# Side-chain changes in a minibinder against a bacterial acylphosphatase

Target, bacterial acylphosphatase: MKNAVRVRVTGRVQGVGFRYFTCRHARRLGITGWVRNEYDGSVLVQMQGPSEVLEDMCRCLEKGPDYSDVEEVQSLQTSFDQTLVGFSLRS

Starting minibinder, 69 residues: VEELIKKLRELGEVDEGPAFDPDEPRLYVFKNKEKGYWILILIENGIPRIKTFDASKYTEDQAAAEVLP

Structure prediction before any mutation:
């Protein structure tokens, strides 16, 4: 069963390549969705795929790229949006 | 710019970076594994910005942080 989750990542996560890192791993894992920076300094991620794959992706997000410092990864189940194709970067 | 990307593909691997939403800008990442360089090409409104990174000093993610808006 495919899931959709919205994830908010806090910490030192902007300006450190987090969005690019997220896209690289999501594409490797076949996850659809998007990633963007939030005004409050967090990174917001929509990700859709099989549950076990999304769990793997969350583990990647908890680590983050070098020079990041992830403080918290909060997730919330969302409805699946079939219009999303691939994994994109939002500014 | 397309001619440059074509030439770079003859020299090594060129990845298309993440799709932007909306579809502009576009990012291409050239990876020269033998010599240890990244070349990132960001195209905004048809105008390329090109930056080269020493892979011994920058990870791929760090290089992207320097060029992405």
């Amino acid at each position: 069963m495919k899931n959709a989750v919205r994830v908010r990542v806090t910490g030192r996560v902007q300006g450190v390549g987090f969005r690019y890192f997220t896209c690289r791993h999501a594409r490797r894992l076949g996850i659809t969705g998007w990633v963007r920076n939030e005004y409050d300094g967090s990174v917001l991620v929509q990700m859709q795929g099989p549950s076990e794959v999304l769990e793997d992706m969350c583990r990647c997000l908890e680590k983050g790229p070098d020079y990041s410092d992830v403080e918290e990864v909060q997730s919330l189940q969302t409805s699946f949006d079939q219009t999303l194709v691939g994994f994109s970067l939002r500014s | 710019v397309e001619e440059l990307i074509k030439k770079l593909r003859e020299l090594g691997e060129v990845d298309e970076g993440p799709a932007f939403d909306p579809d502009e800008p576009r990012l291409y990442v050239f990876k020269n594994k033998e010599k240890g360089y990244w070349i990132l090409i960001l195209i905004e409104n048809g105008i390329p910005r090109i930056k080269t990174f020493d892979a011994s000093k920058y990870t791929e993610d760090q290089a992207a942080a320097e060029v992405l808006p």

The site combined a target helix bearing Arg19, Tyr20, Cys23, Arg24 and Arg27, loops containing Val16 and Pro65 to Tyr67, and a terminal stretch including Leu89 and Arg90. The binder met it with two strands, its second helix and adjoining loops.

All structures were computed rather than measured, and each effect on binding is a judgement of a predicted interface. Every variant was built on, and compared with, the current lead, initially the starting design.

## A19Y + T59H + L68W

The modelled interaction got weaker. In the binder's loops, Ala19 had made a backbone hydrogen bond with target Leu89, Thr59 had grazed target Asp66, and Leu68 had rested against target Tyr20 and Leu89. Three larger rings may have crowded the site, but no reliable pose emerged.

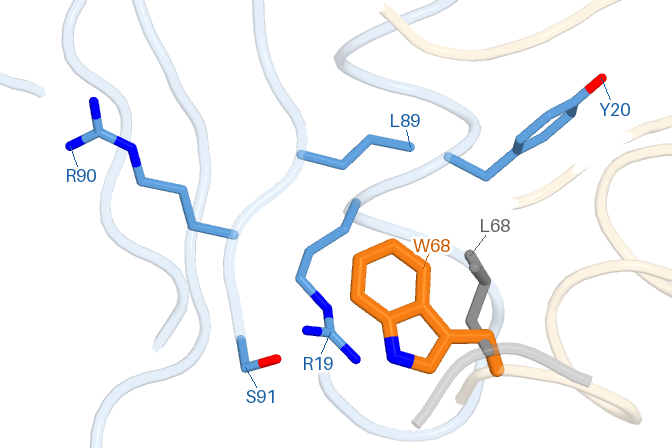
L68W near target Arg19, Tyr20 and Leu89, with the old side chain gray, the new one orange and target residues blue. Throughout, dashed lines are the polar contacts of just the one model drawn; some don't hold up in repeat predictions, and the text doesn't count them.

## D61E + A65V

Enlarging these two helix residues weakened the modelled interaction. Binder Asp61 had formed a salt bridge with target Arg24, and binder Ala65 had touched target Val16. Glutamate kept the charge but changed its reach, while branched valine suits helices less well than alanine. The variant's placement was uncertain.

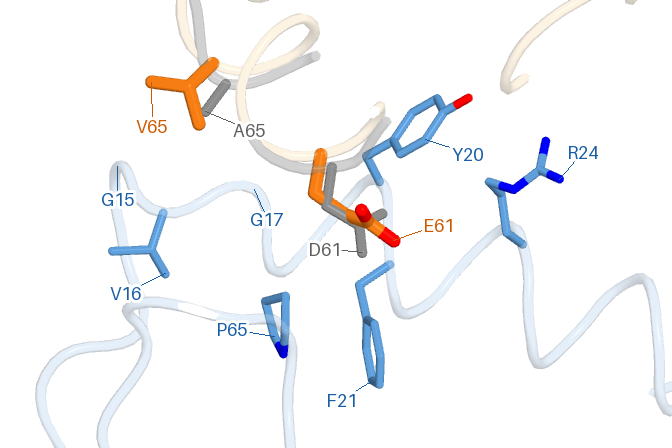
D61E and A65V near target Val16, Phe21, Arg24 and Pro65.

## E60R + A64V + L68R

The modelled interaction became much weaker. Binder Glu60 and Ala64, in the helix, and Leu68 beyond it had all contacted target Tyr20, with Glu60 hydrogen-bonding to it. Three changes around one ring, and no dependable pose, left the cause open.

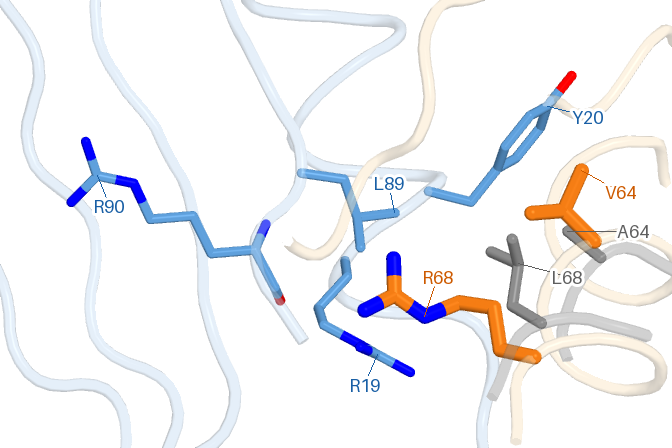
L68R and A64V near target Arg19, Tyr20 and Leu89, with the variant laid onto the earlier pose.

## E16K + A65V

This pair weakened the modelled interaction sharply, leaving no credible pose. The backbone of binder Glu16, in the first strand, had hydrogen-bonded to target Arg27, so lysine may have brought repulsion. Valine again enlarged the helix residue facing target Val16.

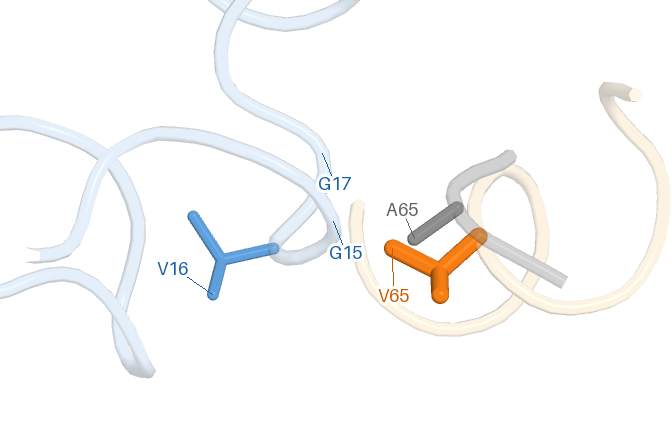
A65V beside target Gly15, Val16 and Gly17.

## V29N + E60Q

A much weaker modelled interaction resulted. Binder Val29, in the second strand, and Glu60 had both lain against target Tyr20. Asparagine put a polar amide at a hydrophobic contact, a plausible cost, and glutamine removed a charge. The model could not place the variant reliably.

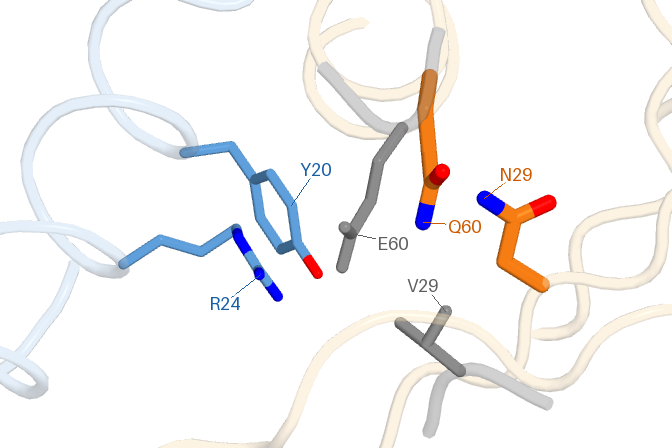
E60Q and V29N near target Tyr20 and Arg24.

## E16K + F20M + A65M

The modelled interaction was far weaker, with no settled pose. Besides the charge reversal near target Arg27, flexible methionines replaced the binder's loop residue Phe20, which had touched target Leu89, and its small Ala65, which had touched target Val16.

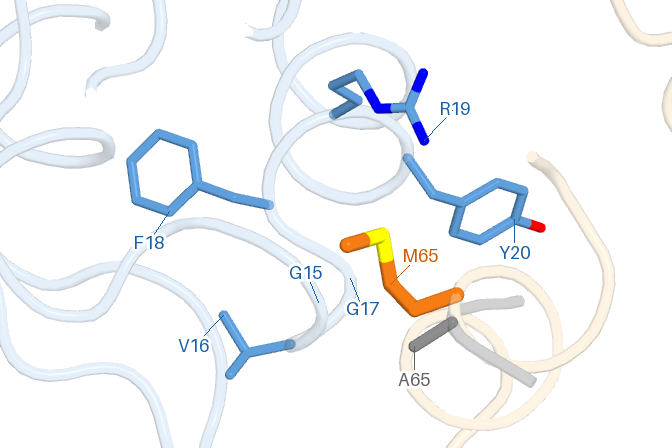
A65M near target Val16, Arg19 and Tyr20, with the variant laid onto the earlier pose.

## G17A + A19G

The modelled interaction got stronger, and this variant became the current lead. In the binder's first strand, Gly17 had offered a backbone hydrogen bond to target Arg27; Ala17 instead packed against target Cys23 and Leu89, nonpolar partners suited to a methyl group.

The following loop rearranged. Binder Gly19 kept only a glancing contact, and a backbone bond to target Leu89 now came from binder Pro18, which traded its earlier packing for target Arg27. Binder Glu16 gained a salt bridge with that arginine. Glycine's flexibility may have allowed the shift, though neither substitution was tested alone.

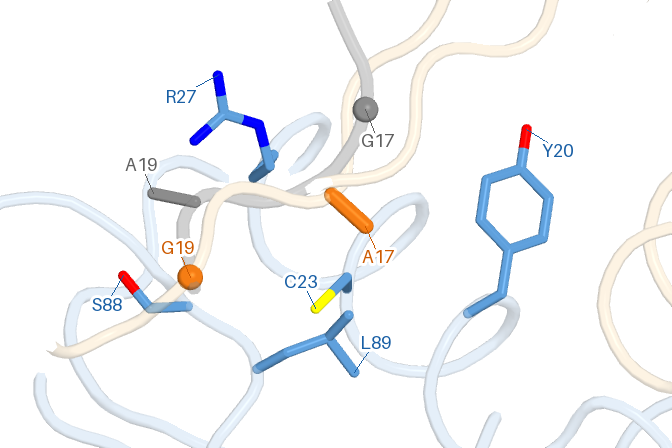
G17A and A19G near target Cys23, Arg27 and Leu89.

## P18A + A64E

These substitutions made the modelled interaction much weaker. Alanine removed the rigid ring of binder Pro18, which had lain against target Arg27, while glutamate put a charge where binder Ala64 had met target Tyr20. Either could have hurt; the pose was unresolved.

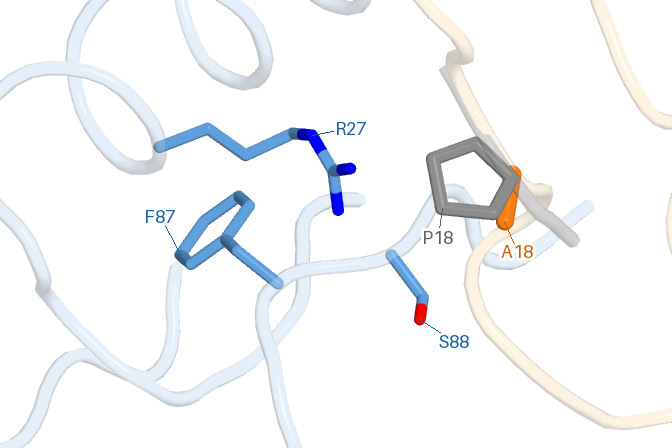
P18A near target Arg27, Phe87 and Ser88, with the variant laid onto the earlier pose.

## L27Y + T59N

The modelled interaction weakened greatly and yielded no trustworthy pose. Binder Leu27, in the second strand, had packed against target Tyr20, whereas Thr59 had only brushed target Asp66. That made the bulkier tyrosine the more obvious suspect, without establishing it.

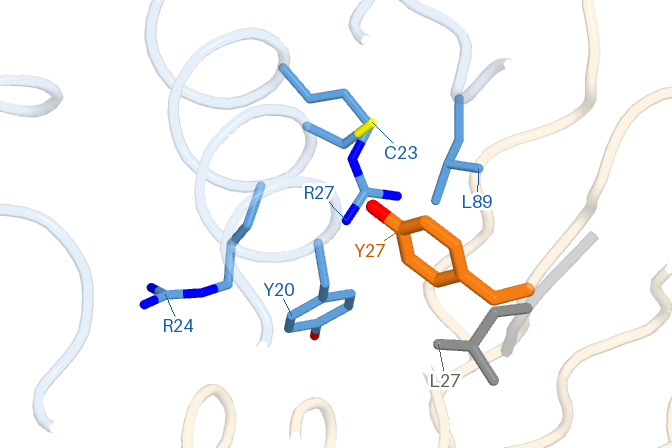
L27Y near target Tyr20, Cys23 and Leu89.

## Q62R + L68F

This pair strengthened the modelled interaction and became the current lead. In the binder's helix, Arg62 kept glutamine's contact with target Tyr67 and added a salt bridge to target Asp66. In the binder's tail, Phe68 kept leucine's contact with target Leu89 and also reached target Arg19. Complementary charge and a broad ring plausibly both helped.

Binder Pro69 gained a backbone bond to target Val16, and binder Ala17 reached target Tyr20, although binder Asp61 and Ala65 lost some packing.

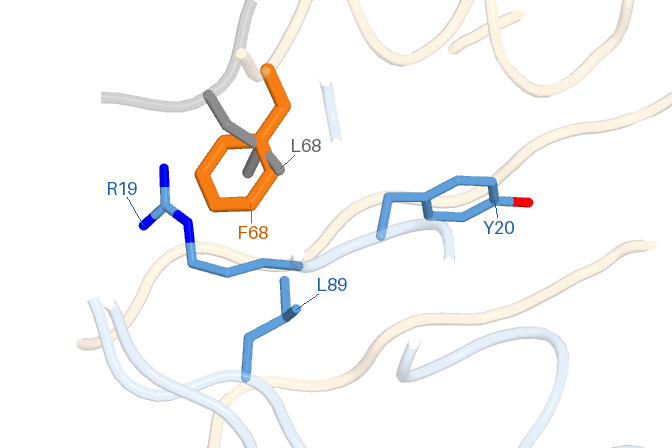
L68F near target Arg19, Tyr20 and Leu89.

## E60A + R62M

Removing both helix charges left the modelled interaction much weaker. Binder Glu60 had by then paired with target Arg24 as well as hydrogen-bonding to target Tyr20; alanine did neither. Binder Met62 still touched target Tyr67 but could not form a salt bridge with target Asp66. These losses probably outweighed a new hydrogen bond from binder Asp15 to target Tyr20.

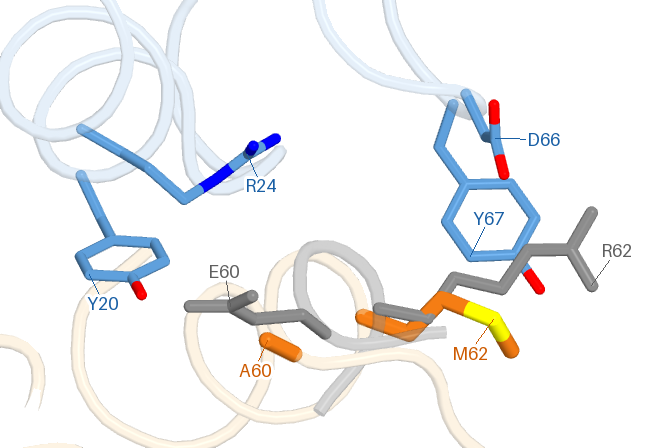
R62M and E60A near target Tyr20, Arg24, Asp66 and Tyr67.

## L27Y + F68Y

With two new tyrosines, the modelled interaction grew far weaker. Binder Tyr27 retained target Tyr20 and added target Leu89, while binder Tyr68 hydrogen-bonded to target Arg19 but lost Leu89. The contacts did not readily explain so large a drop, though both variants carrying L27Y fared badly.

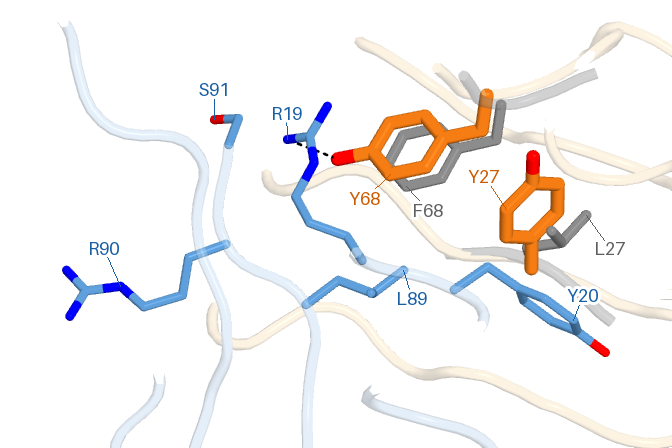
F68Y and L27Y near target Arg19, Tyr20 and Leu89.

## F20L + F68M

Replacing two rings weakened the modelled interaction. In the current lead, binder Phe20 reached target Trp34, Leu84, Ser88 and Arg90; leucine lost the first two. Binder Met68 kept phenylalanine's partners, but binder Pro69 left target Gly15 and binder Arg62 lost its salt bridge, suggesting effects beyond the substituted positions.

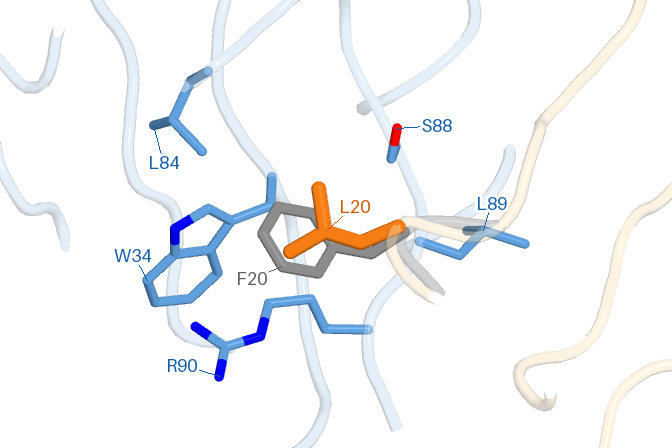
F20L near target Trp34, Leu84, Ser88 and Arg90.

## D61M + F68H

The modelled interaction became far weaker. Methionine could not reproduce binder Asp61's salt bridge with target Arg24, and histidine put a smaller, polar ring where binder Phe68 had met target Arg19 and Leu89. Without a reliable pose, both explanations remained tentative.

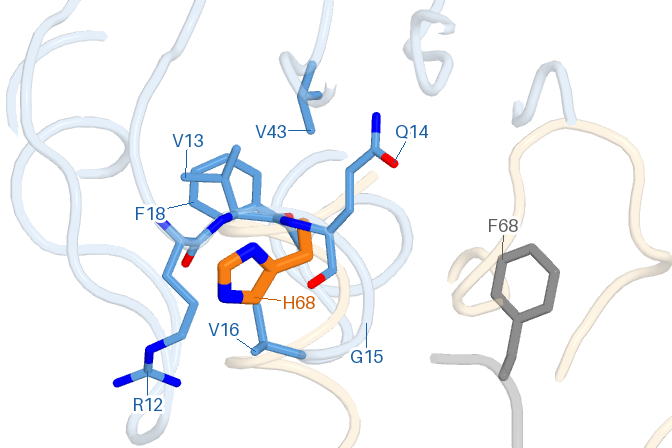
F68H near target Gln14, Val16 and Phe18, with the variant laid onto the earlier pose.

## F20L + P25G

These loop substitutions weakened the modelled interaction greatly. Binder Leu20 moved onto target Tyr20, Cys23 and Leu89, losing its backbone bond to Leu89. Binder Gly25 lost proline's light contact, and binder Glu16 lost its backbone bond to target Arg27. Glycine may have loosened the loop, since leucine had kept its backbone bond when Pro25 was present.

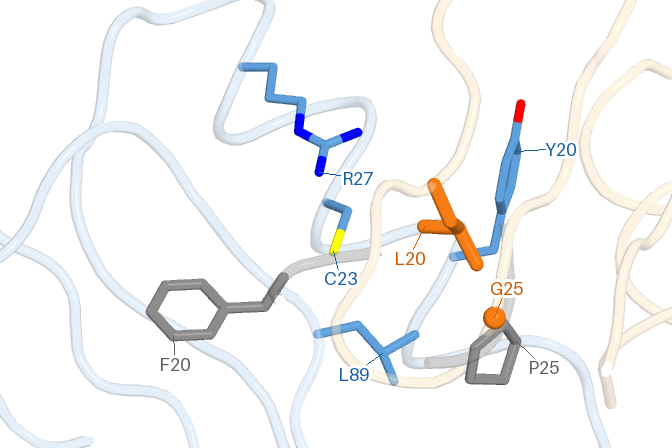
F20L and P25G near target Tyr20, Cys23, Arg27 and Leu89, with the old binder laid onto the new pose.

## A17F + R26Y + R62F

Three aromatic substitutions gave a weaker modelled interaction. Binder Phe17 kept alanine's partners and added target Arg27, while binder Pro18 lost that contact. Binder Tyr26, in the second strand, made no lasting contact. Binder Phe62 touched target Tyr67 but gave up the salt bridge to target Asp66, now near the negative binder Asp61. Poorer charge matching may have offset the added packing.

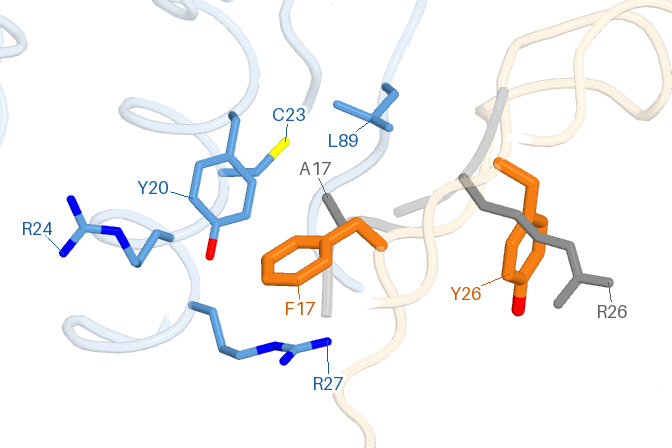
A17F and R26Y near target Tyr20, Cys23, Arg27 and Leu89.

## D15Y + P18L

The modelled interaction was much weaker. Binder Asp15, in the first strand, had lain against target Arg24, and binder Pro18 had contacted target Arg27 and Leu89; both replacements merely skimmed the target. Binder Ala17 lost target Cys23 and Leu89, and binder Phe20 lost its backbone bond, suggesting that the whole segment had slipped.

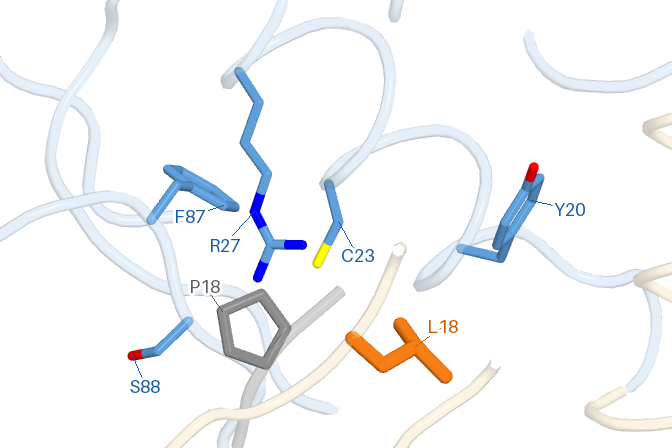
P18L near target Tyr20, Cys23 and Arg27.

## A17G + F20I + T59I

A far weaker modelled interaction followed, with no dependable pose. Glycine removed the binder methyl group facing target Tyr20, Cys23 and Leu89. Branched isoleucine may have disturbed the binder's backbone bond from position 20 to target Leu89, and at binder position 59 it removed a hydroxyl near target Asp66.

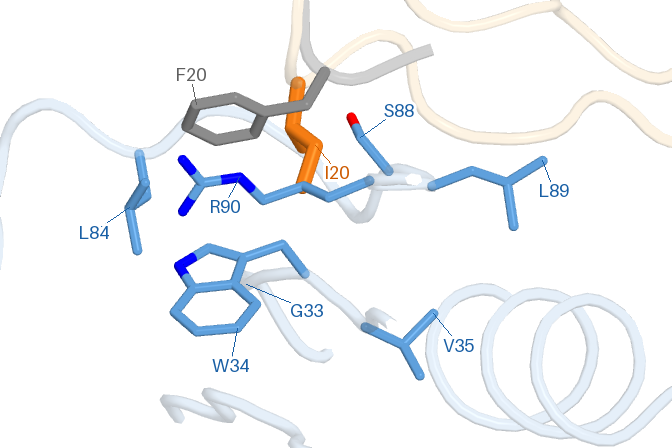
F20I near target Trp34, Leu84, Leu89 and Arg90, with the variant laid onto the earlier pose.

## F20E + P22E + E60R

The modelled interaction got stronger, making this the current lead. Binder Glu20 surrendered phenylalanine's packing but kept the backbone bond to target Leu89 and formed a salt bridge with target Arg90. Binder Glu22, like the loop proline before it, made no persistent contact.

Binder Arg60 preserved the hydrogen bond and packing with target Tyr20, although like charges replaced the salt bridge with target Arg24. Binder Asp15 and Thr59 gained hydrogen bonds to target Tyr20 and Asp66, respectively. E60R had also appeared in a much weaker variant, so it may simply have been tolerated here.

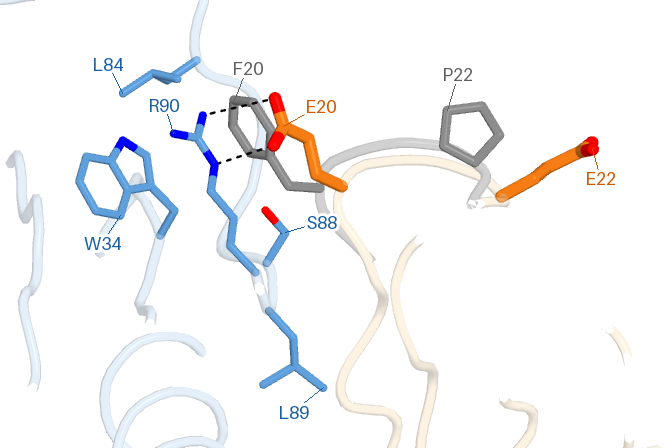
F20E and P22E near target Trp34, Leu89 and Arg90.

## The resulting design

The best design carried G17A + A19G + F20E + P22E + E60R + Q62R + L68F. Its modelled interaction was far stronger than the starting design's, and its interface was confidently predicted.

Final sequence: VEELIKKLRELGEVDEAPGEDEDEPRLYVFKNKEKGYWILILIENGIPRIKTFDASKYTRDRAAAEVFP

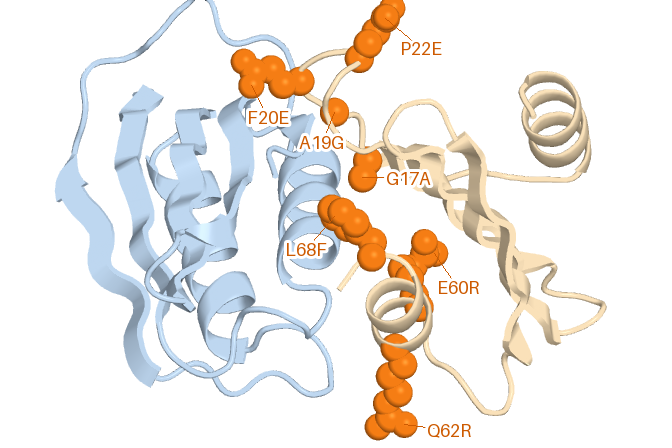
The final complex, with the target pale blue, the binder pale orange and side chains differing from the start as orange spheres.

## What the predictions favor

Substitutions always came in groups, so these preferences are inferences. The predictions favor surrounding target Tyr20 with compact nonpolar residues: binder Ala17, Leu27, Val29 and Ala64. Binder Asp15 and a long polar side chain at position 60 supplied hydrogen bonds to it. Binder Pro18 and Glu20 made backbone bonds to target Leu89, possibly helped by Gly19 and Pro25, while binder Phe68 bridged target Leu89 and Arg19, and binder Pro69 bonded to the backbone around target Val16.

Around this core, the predictions favor complementary charges: binder Glu20 with target Arg90, binder Asp61 with target Arg24, and binder Arg62 with target Asp66.

They argue against replacing binder Pro18, Leu27 or Val29, enlarging Ala64 or Ala65, putting lysine at position 16, or removing the charge at 61 or 62. Extra hydrophobic bulk was no dependable route to stronger predicted binding; the favored designs matched charges and preserved the backbone bonding to target Leu89.